The starting design, an antibody Fv, sat across two mostly helical stretches of a DoxX family membrane protein from Gleimia hominis. Its structures and binding outcomes, like those of every variant, were predicted, with no experiment behind them.

Target: MLSKLTDFAGRLAVAPILIVGAKSALDNAEALAPMIKKQMEQVGLSDLPVEASSLVKFNAYAQMAGAAALSLGIFKRTAAAGLATSLALTTVAGHQFWSEETEEAANAQKLHFFKNLAMIGYMVSIAGSDK

Starting design: VH: DVQLQESGPSLVKPSQTLSLTCSVTGDSYRALALSWIRKFPGNRLEYMGYVNLFGLAKYNPSLKSRISITRDTSKNQYYLDLNSVTTEDTATYYCANLQGYYWGQGTLVTVSA VL: DIVLTQSPATLSVTPGNSVSLSCRASQSVGTDLHWYQQKSHESPRLLIKAASTLRSGIPSRFSGSGSGTDFTLSINSVETEDFGMYFCQQDDKLPYTFGGGTKLEIK

Computed backbone of the complex, before any changes:
Amino acid sequence: MLSKLTDFAGRLAVAPILIVGAKSALDNAEALAPMIKKQMEQVGLSDLPVEASSLVKFNAYAQMAGAAALSLGIFKRTAAAGLATSLALTTVAGHQFWSEETEEAANAQKLHFFKNLAMIGYMVSIAGSDK
Amino acid sequence: DVQLQESGPSLVKPSQTLSLTCSVTGDSYRALALSWIRKFPGNRLEYMGYVNLFGLAKYNPSLKSRISITRDTSKNQYYLDLNSVTTEDTATYYCANLQGYYWGQGTLVTVSA
Amino acid sequence: DIVLTQSPATLSVTPGNSVSLSCRASQSVGTDLHWYQQKSHESPRLLIKAASTLRSGIPSRFSGSGSGTDFTLSINSVETEDFGMYFCQQDDKLPYTFGGGTKLEIK
């Protein structure tokens, strides 16, 4: 009983950042597309037959759906696995502290990168849970 | 900050393989993806290719059958191999991080009998 | 391959005057056009990233503009240290390519 309440509270605590981030990505998909295209090329995905803006929008909708499912306790493990994958891709594409011009800019992105890594760890924990 | 330095032979005979090394020092995490560029006599620049942070390379199609770009992350070194060279491969060779912020000093390689 | 055509090939200017260098792409590169300076016996130095973003540490007299196929590098009040070669480079589509360069020299 207490563990179910604390598990529910933890899942709810993550939903706001996922939804806020996804909405921002939707609102700015076209502005983000050039950067995402460059990052895809850097990781070897330049040959995909889809526009980068469409990938941004798809990922944002998937994050919103995953956050809702996680909050409601519906398909928790699948939603967490999907969110972990989406967050990993978003983090590598959007917080490349190794690609920044200056140490100052790199340090700013490094903080965002590791905050996202902590959220990914939580999602992996949910995905691997027996409950 | 980040320093890049090319090294290798300055003279290579036709039909041999040109092999160059780019050594990265300083904040090497800011140069994980690396390019090779060459400048011919007459100030023409050619982008040869790059290797990404996962070790996957992309090459200029004009060089595709002859070029290999690899890396050794434990040594912070990146390698260019160009096979079957001719005098037309005489150029100054540069390494640079993929974003173009950091360049080596360049090394002149002459292909001559 | 995307051909970048730079004009003029040589530009003579008296220090203190302003100049503009042109780069025209054979097909659209969006804003994926970068400007480099190369002085004698030196490596290329990135000046402008993504058509218009001035690199940290580059003097504000340099600026870039354009998108698609037509790009301009502007130097306001040229100084003696600015003489040398200027190249544009695109990284929108493989193979990435450079322009033929513009030589900026003292009049």

VL CDR3 and VH CDR2 lay along the target from Lys37 to Val43, while VH CDR1, VH CDR3 and VL CDR2 met the stretch from Phe97 to Ala106. Numbering runs sequentially along each chain, without an antibody scheme, and residues lacking a VH or VL label are the target's.

The first variant changed VH Tyr29 to Lys, VH Lys58 to Tyr, VH Tyr101 to His and VL Tyr96 to Asn. The original tyrosines had rested on Phe97 and Ala106, leaned on Glu101 and hydrogen-bonded to Glu41, respectively; the lysine grazed Ser46. Predicted affinity was lower, with no reliable placement. Losing so much aromatic surface was a plausible cause.

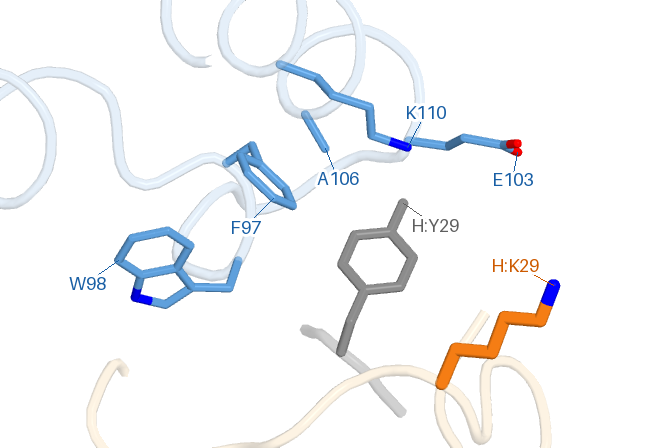
VH Tyr29 to Lys near Phe97 and Ala106, with the old side chain gray, the new one orange and target residues blue. These views use one predicted model apiece and draw its polar contacts as dashes; the text follows the consensus of the predictions, so the two can differ.

Next came VH Phe54 to Tyr, VH Tyr101 to Phe, VL Asp92 to Ser and VL Leu94 to Val. The first three sites had touched Val43, Glu101 and Lys37; the fourth had no steady partner. The set was expected to hurt, and its orientation was uncertain. It removed a salt bridge and brought a hydroxyl toward nonpolar Val43, either of which might have mattered.

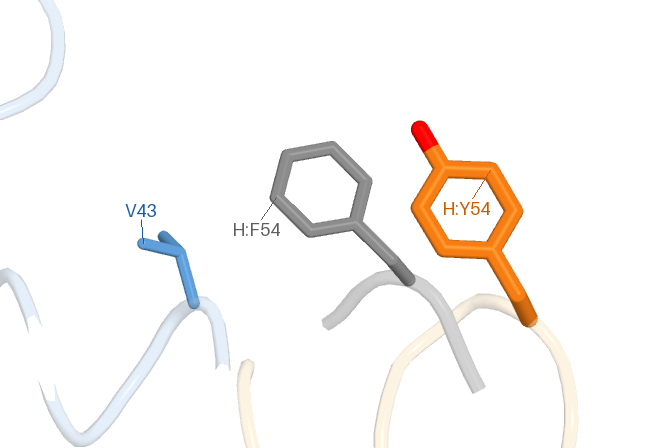
VH Phe54 to Tyr beside target Val43.

VH Arg30 to Tyr, VH Gln99 to Tyr, VH Tyr101 to Leu and VL Ser56 to Asn all altered residues gripping the target loop at Glu101 or neighbouring Ser99. Predicted affinity fell, and no convincing complex emerged. The loop's hydrogen bonds may have been disrupted.

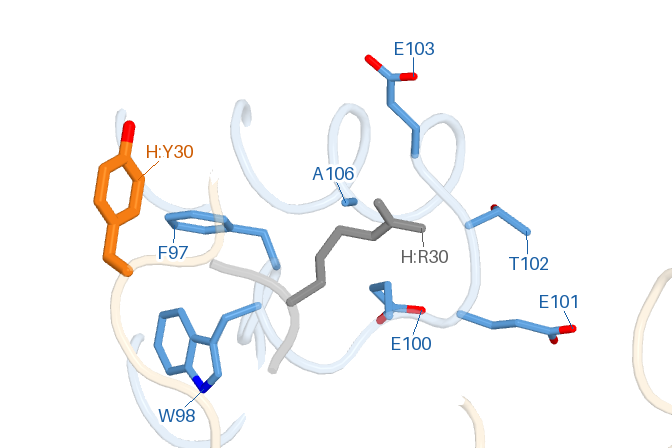
VH Arg30 to Tyr near target Glu101, Thr102 and Glu103.

Another variant combined VH Arg30 to Ser, VH Tyr50 to Asp, VH Gln99 to Thr and VL Asp32 to Met. The VH residues had hydrogen-bonded at Glu101, Glu41 and Ser99, while the aspartate brushed Lys38. This was expected to hurt, leaving the docking unresolved. Shorter VH side chains probably could not reach their partners.

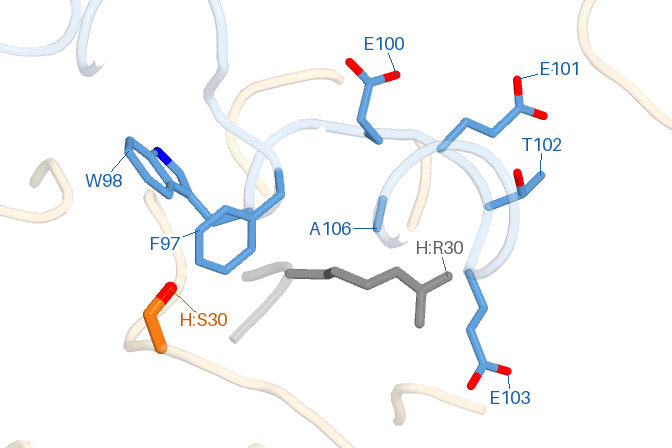
VH Arg30 to Ser facing target Glu101 and Ala106.

VH Asp27 to Leu removed a like charge near Glu103, and VH Ala31 to Ser altered a faint contact with Trp98. With them, VL Asp92 to Asn and VL Tyr96 to Gln replaced the partners of Lys37 and Glu41. Predicted affinity dropped, without a dependable pose. Any relief of repulsion was perhaps outweighed by losses in VL.

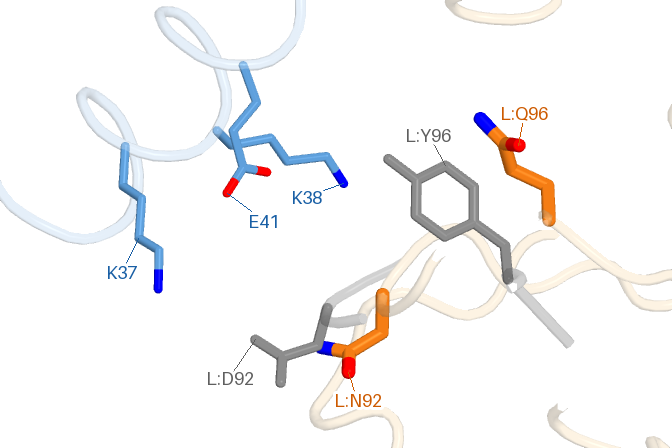
VL Asp92 to Asn and VL Tyr96 to Gln near target Lys37, Lys38 and Glu41.

VH Tyr29 to Ala and VH Leu53 to Arg replaced the cover over Phe97 and Trp98. They came with VH Lys58 to Phe, near Ser46, and VL Asp91 to Ser, at the Lys38 salt bridge. The combination was expected to hurt and could not be placed securely, plausibly because it sacrificed both hydrophobic burial and charge pairing.

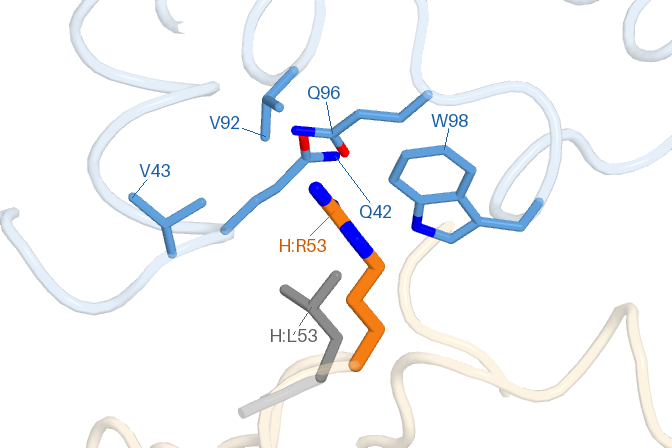
VH Leu53 to Arg near target Val43 and Trp98.

VH Tyr29 to Arg and VH Arg30 to Asn changed adjacent residues that had covered Phe97, Ala106 and the Glu101 loop. Lower predicted affinity followed, with an ill-defined interface. Moving the positive charge along by one residue apparently did not replace the ring and the arginine together.

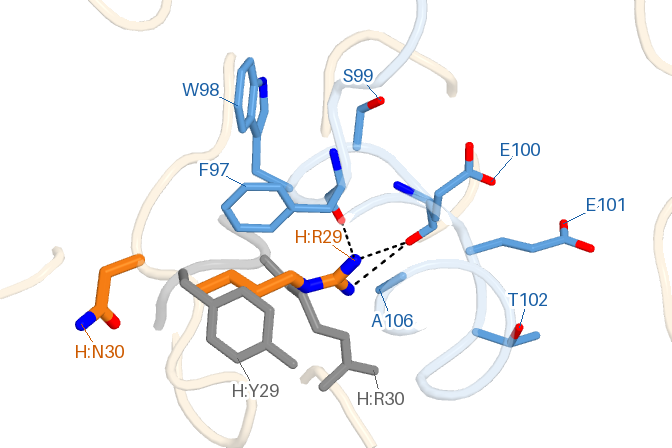
VH Tyr29 to Arg and VH Arg30 to Asn near target Phe97, Glu101 and Ala106.

VH Asp27 to Glu and VL Asp92 to Glu lengthened the acids beside Glu103 and Lys37. The pair was expected to hurt, and no trustworthy pose remained. Extra length might have worsened the repulsion or misaligned the salt bridge.

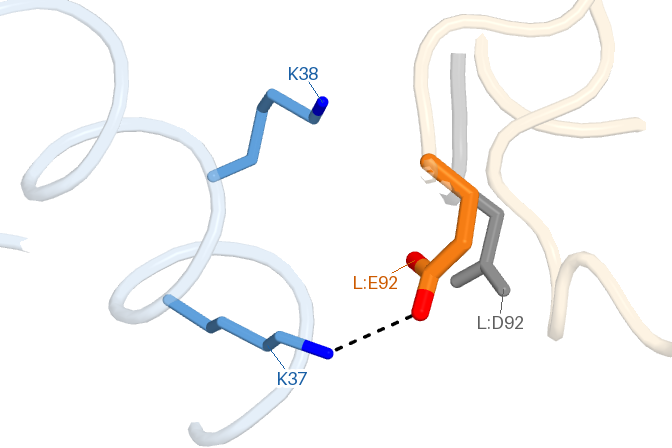
VL Asp92 to Glu beside target Lys37 and Lys38.

VH Lys58 to Phe then returned with VL Thr31 to Asn, VL Asp32 to Gln and VL Asp92 to Leu. The lysine had skimmed Ser46, the threonine had no regular contact, and the aspartates had grazed Lys38 and paired with Lys37. Predicted affinity was much higher, making this the current lead.

VH Phe58 lay across Gln42, Val43 and Gly44. VL Gln32 hydrogen-bonded to Lys38 and pressed against Pro34, which VL Asn31 just reached. VL Leu92 covered Pro34 and Lys37, and the backbone of VL Leu94 gained a hydrogen bond to Glu41, though some VH packing loosened. Burying the proline ring and the lysine's hydrocarbon stem probably repaid the lost salt bridge, but no edit was tested alone.

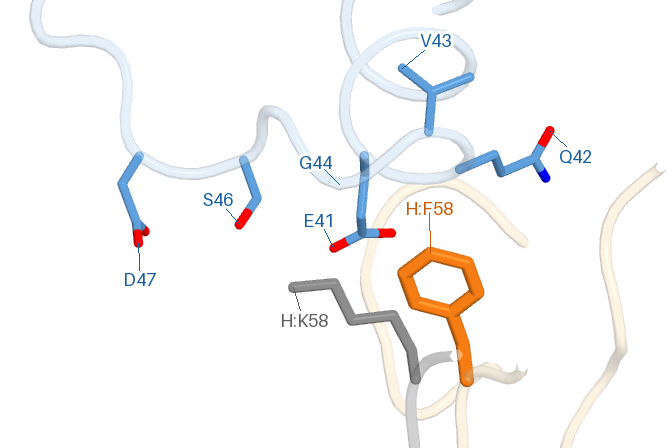
VH Lys58 to Phe beside target Gln42, Val43 and Gly44.

On that lead, VL Asp91 to Ser and VL Leu94 to Gly replaced the residues holding Lys38 and Glu41. Predicted affinity fell sharply, and the pose became uncertain. Serine could not form the salt bridge, and glycine likely loosened the loop while removing packing.

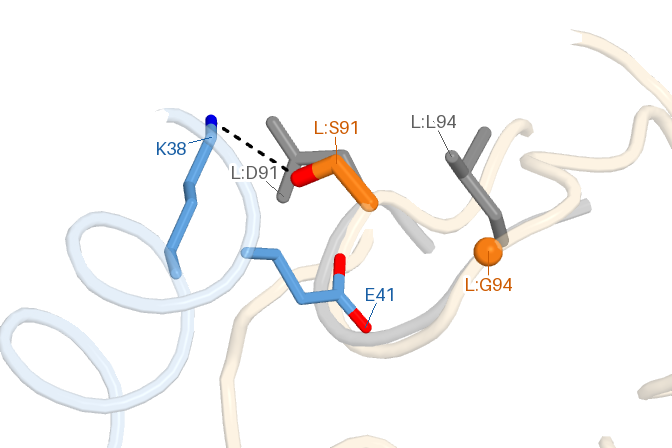
VL Asp91 to Ser and VL Leu94 to Gly near target Lys38 and Glu41.

VH Tyr29 to Ala, VH Tyr50 to Pro, VH Asn52 to Ser and VL Leu94 to Asn came together. The first residue had spanned Phe97, Ala106 and Lys110; the others had held Gln42 and Glu41. They were expected to hurt badly, with no settled docking, probably because both target stretches lost support.

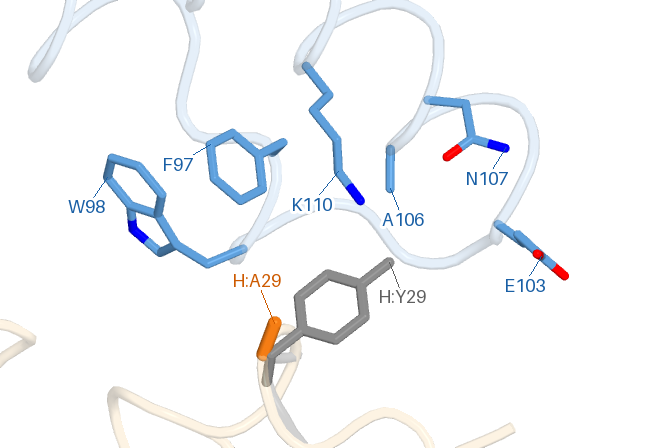
VH Tyr29 to Ala facing target Phe97, Ala106 and Lys110.

VH Asp27 to Ala removed the acid near Glu103, while VH Gln99 to Asn shortened the hydrogen-bond partner of Ser99. Predicted affinity was far lower, without a reliable complex. The old contacts did not clearly explain so large a loss.

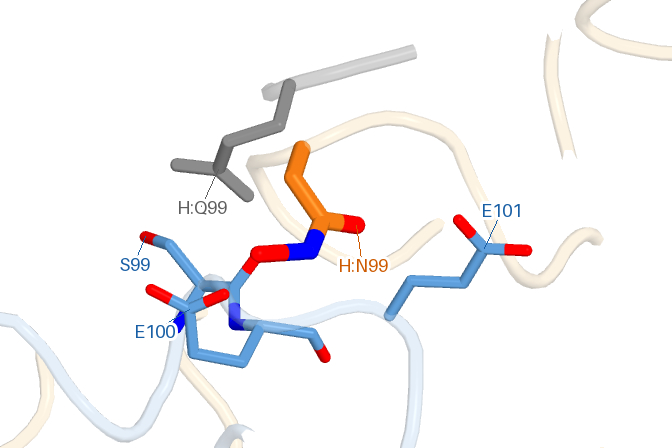
VH Gln99 to Asn near target Ser99.

VH Phe54 to Tyr, VH Leu98 to Val and VL Val29 to Ile altered light contacts with Val43, Gln42 and Pro34, while VL Leu92 to Ala trimmed the cover over Pro34 and Lys37. The variant was expected to hurt greatly and found no clear placement. Losing the VL leucine's bulk was one likely contributor.

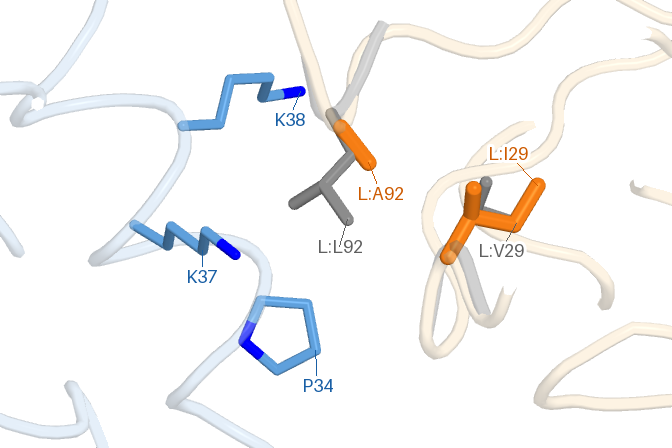
VL Leu92 to Ala and VL Val29 to Ile near target Pro34, Lys37 and Lys38.

VH Asp27 to Ala and VH Gln99 to Asn, facing Glu103 and Ser99, reappeared with VH Ala33 to Asn and VH Tyr50 to Leu. The old alanine had no steady contact, and the tyrosine had rested on Gln42. Predicted affinity rose, and this became the current lead.

VH Asn99 hydrogen-bonded to the Ser99 backbone, VH Asn33 brushed Trp98 and Ser99, and VH Ala27 and VH Leu50 made no lasting contact. VH Phe54 settled back onto Val43. Because the first two edits had lost as a pair, one or both additions made the difference, perhaps by adjusting how the VH loops sat.

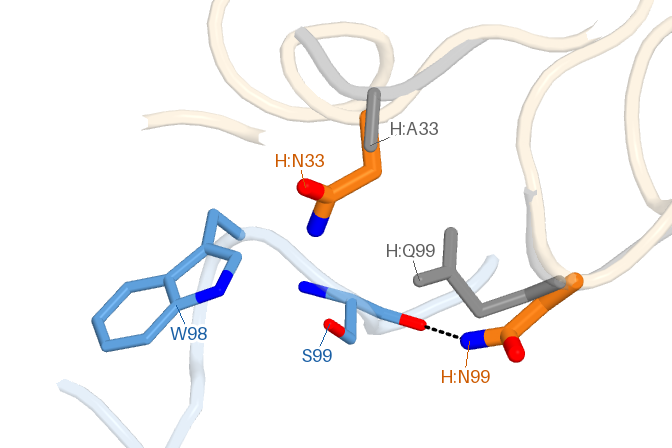
VH Gln99 to Asn and VH Ala33 to Asn beside target Trp98 and Ser99.

VH Tyr29 to Asn, VH Leu53 to Trp, VH Phe58 to Val and VL Asp91 to Glu followed. The originals had engaged Phe97, Trp98, the Gln42 to Gly44 segment and Lys38, respectively. A steep fall in predicted affinity left no credible pose. Resizing so many fitted side chains probably spoiled the match.

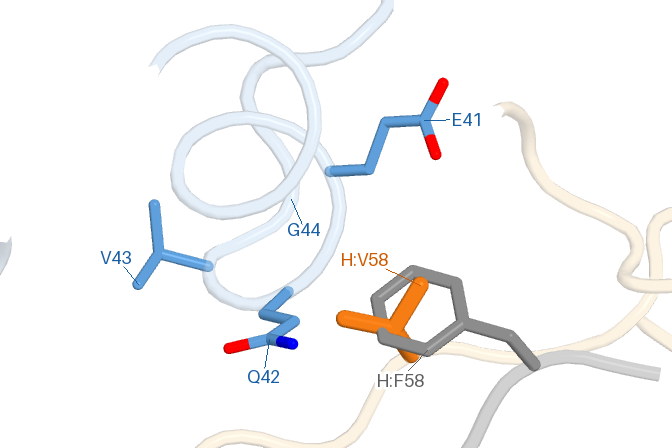
VH Phe58 to Val near target Gln42, Val43 and Gly44.

VH Asn52 to Thr and VL Leu94 to Ile replaced residues hydrogen-bonded at Gln42 and Glu41. These edits were expected to hurt severely, and the docking was indeterminate. Both introduced branching next to the backbone, which may have disturbed those bonds.

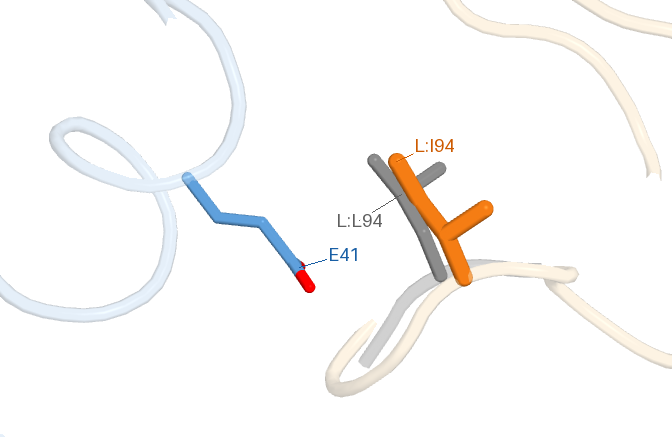
VL Leu94 to Ile beside target Glu41.

VH Phe58 to Ile replaced the ring over Gln42, Val43 and Gly44, and VL Lys93 to Pro changed a residue grazing Glu41. The pair was expected to help, and gave the new current lead. VH Ile58 kept only Gln42, and VL Pro93 still grazed Glu41, but VH Leu98 closed on Gln42 and VL Leu92 extended onto Lys38. Proline may have stiffened VL CDR3 in a useful shape, although its effect was not isolated.

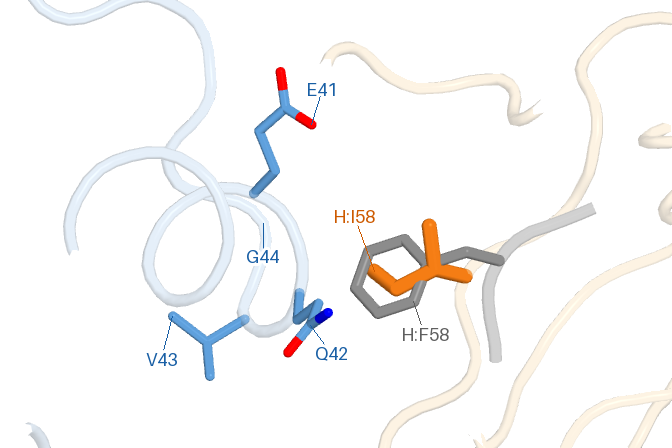
VH Phe58 to Ile near target Gln42 and Val43.

That design was the best overall, with a confidently modelled interface and far higher predicted affinity than the start.

Final design: VH: DVQLQESGPSLVKPSQTLSLTCSVTGASYRALNLSWIRKFPGNRLEYMGLVNLFGLAIYNPSLKSRISITRDTSKNQYYLDLNSVTTEDTATYYCANLNGYYWGQGTLVTVSA VL: DIVLTQSPATLSVTPGNSVSLSCRASQSVGNQLHWYQQKSHESPRLLIKAASTLRSGIPSRFSGSGSGTDFTLSINSVETEDFGMYFCQQDLPLPYTFGGGTKLEIK

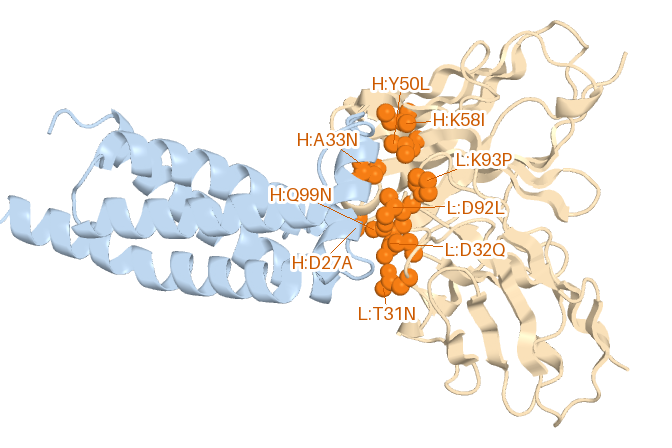
The whole final complex, with the target pale blue, the binder pale orange and side chains differing from the start as orange spheres.

Along the target's first stretch, the predictions favored close packing backed by selected polar bonds: leucine at VL 92 over Pro34, Lys37 and Lys38, with VL Gln32 and VL Asp91 holding Lys38. VL Leu94 engaged Glu41. Around Gln42 and Val43, they favored hydrophobic VH Ile58, VH Leu98 and VH Phe54, with hydrogen bonds from VH Asn52 and VL Tyr96.

On the second stretch, they favored aromatic VH Tyr29 over Phe97, Ala106 and Lys110, VH Leu53 against Trp98, and VH Asn99 bonding to Ser99. Glu101 was held by VH Arg30, VH Tyr101, VH Tyr102 and a salt bridge from VL Arg55.

The predictions argued against replacing VH Tyr29, VH Arg30, VH Asn52, VH Tyr101, VL Asp91 or VL Leu94, sometimes even conservatively, and against small or polar residues at VL 92. Those warnings all came from combined edits, and the same edit could lose in one combination and win in another.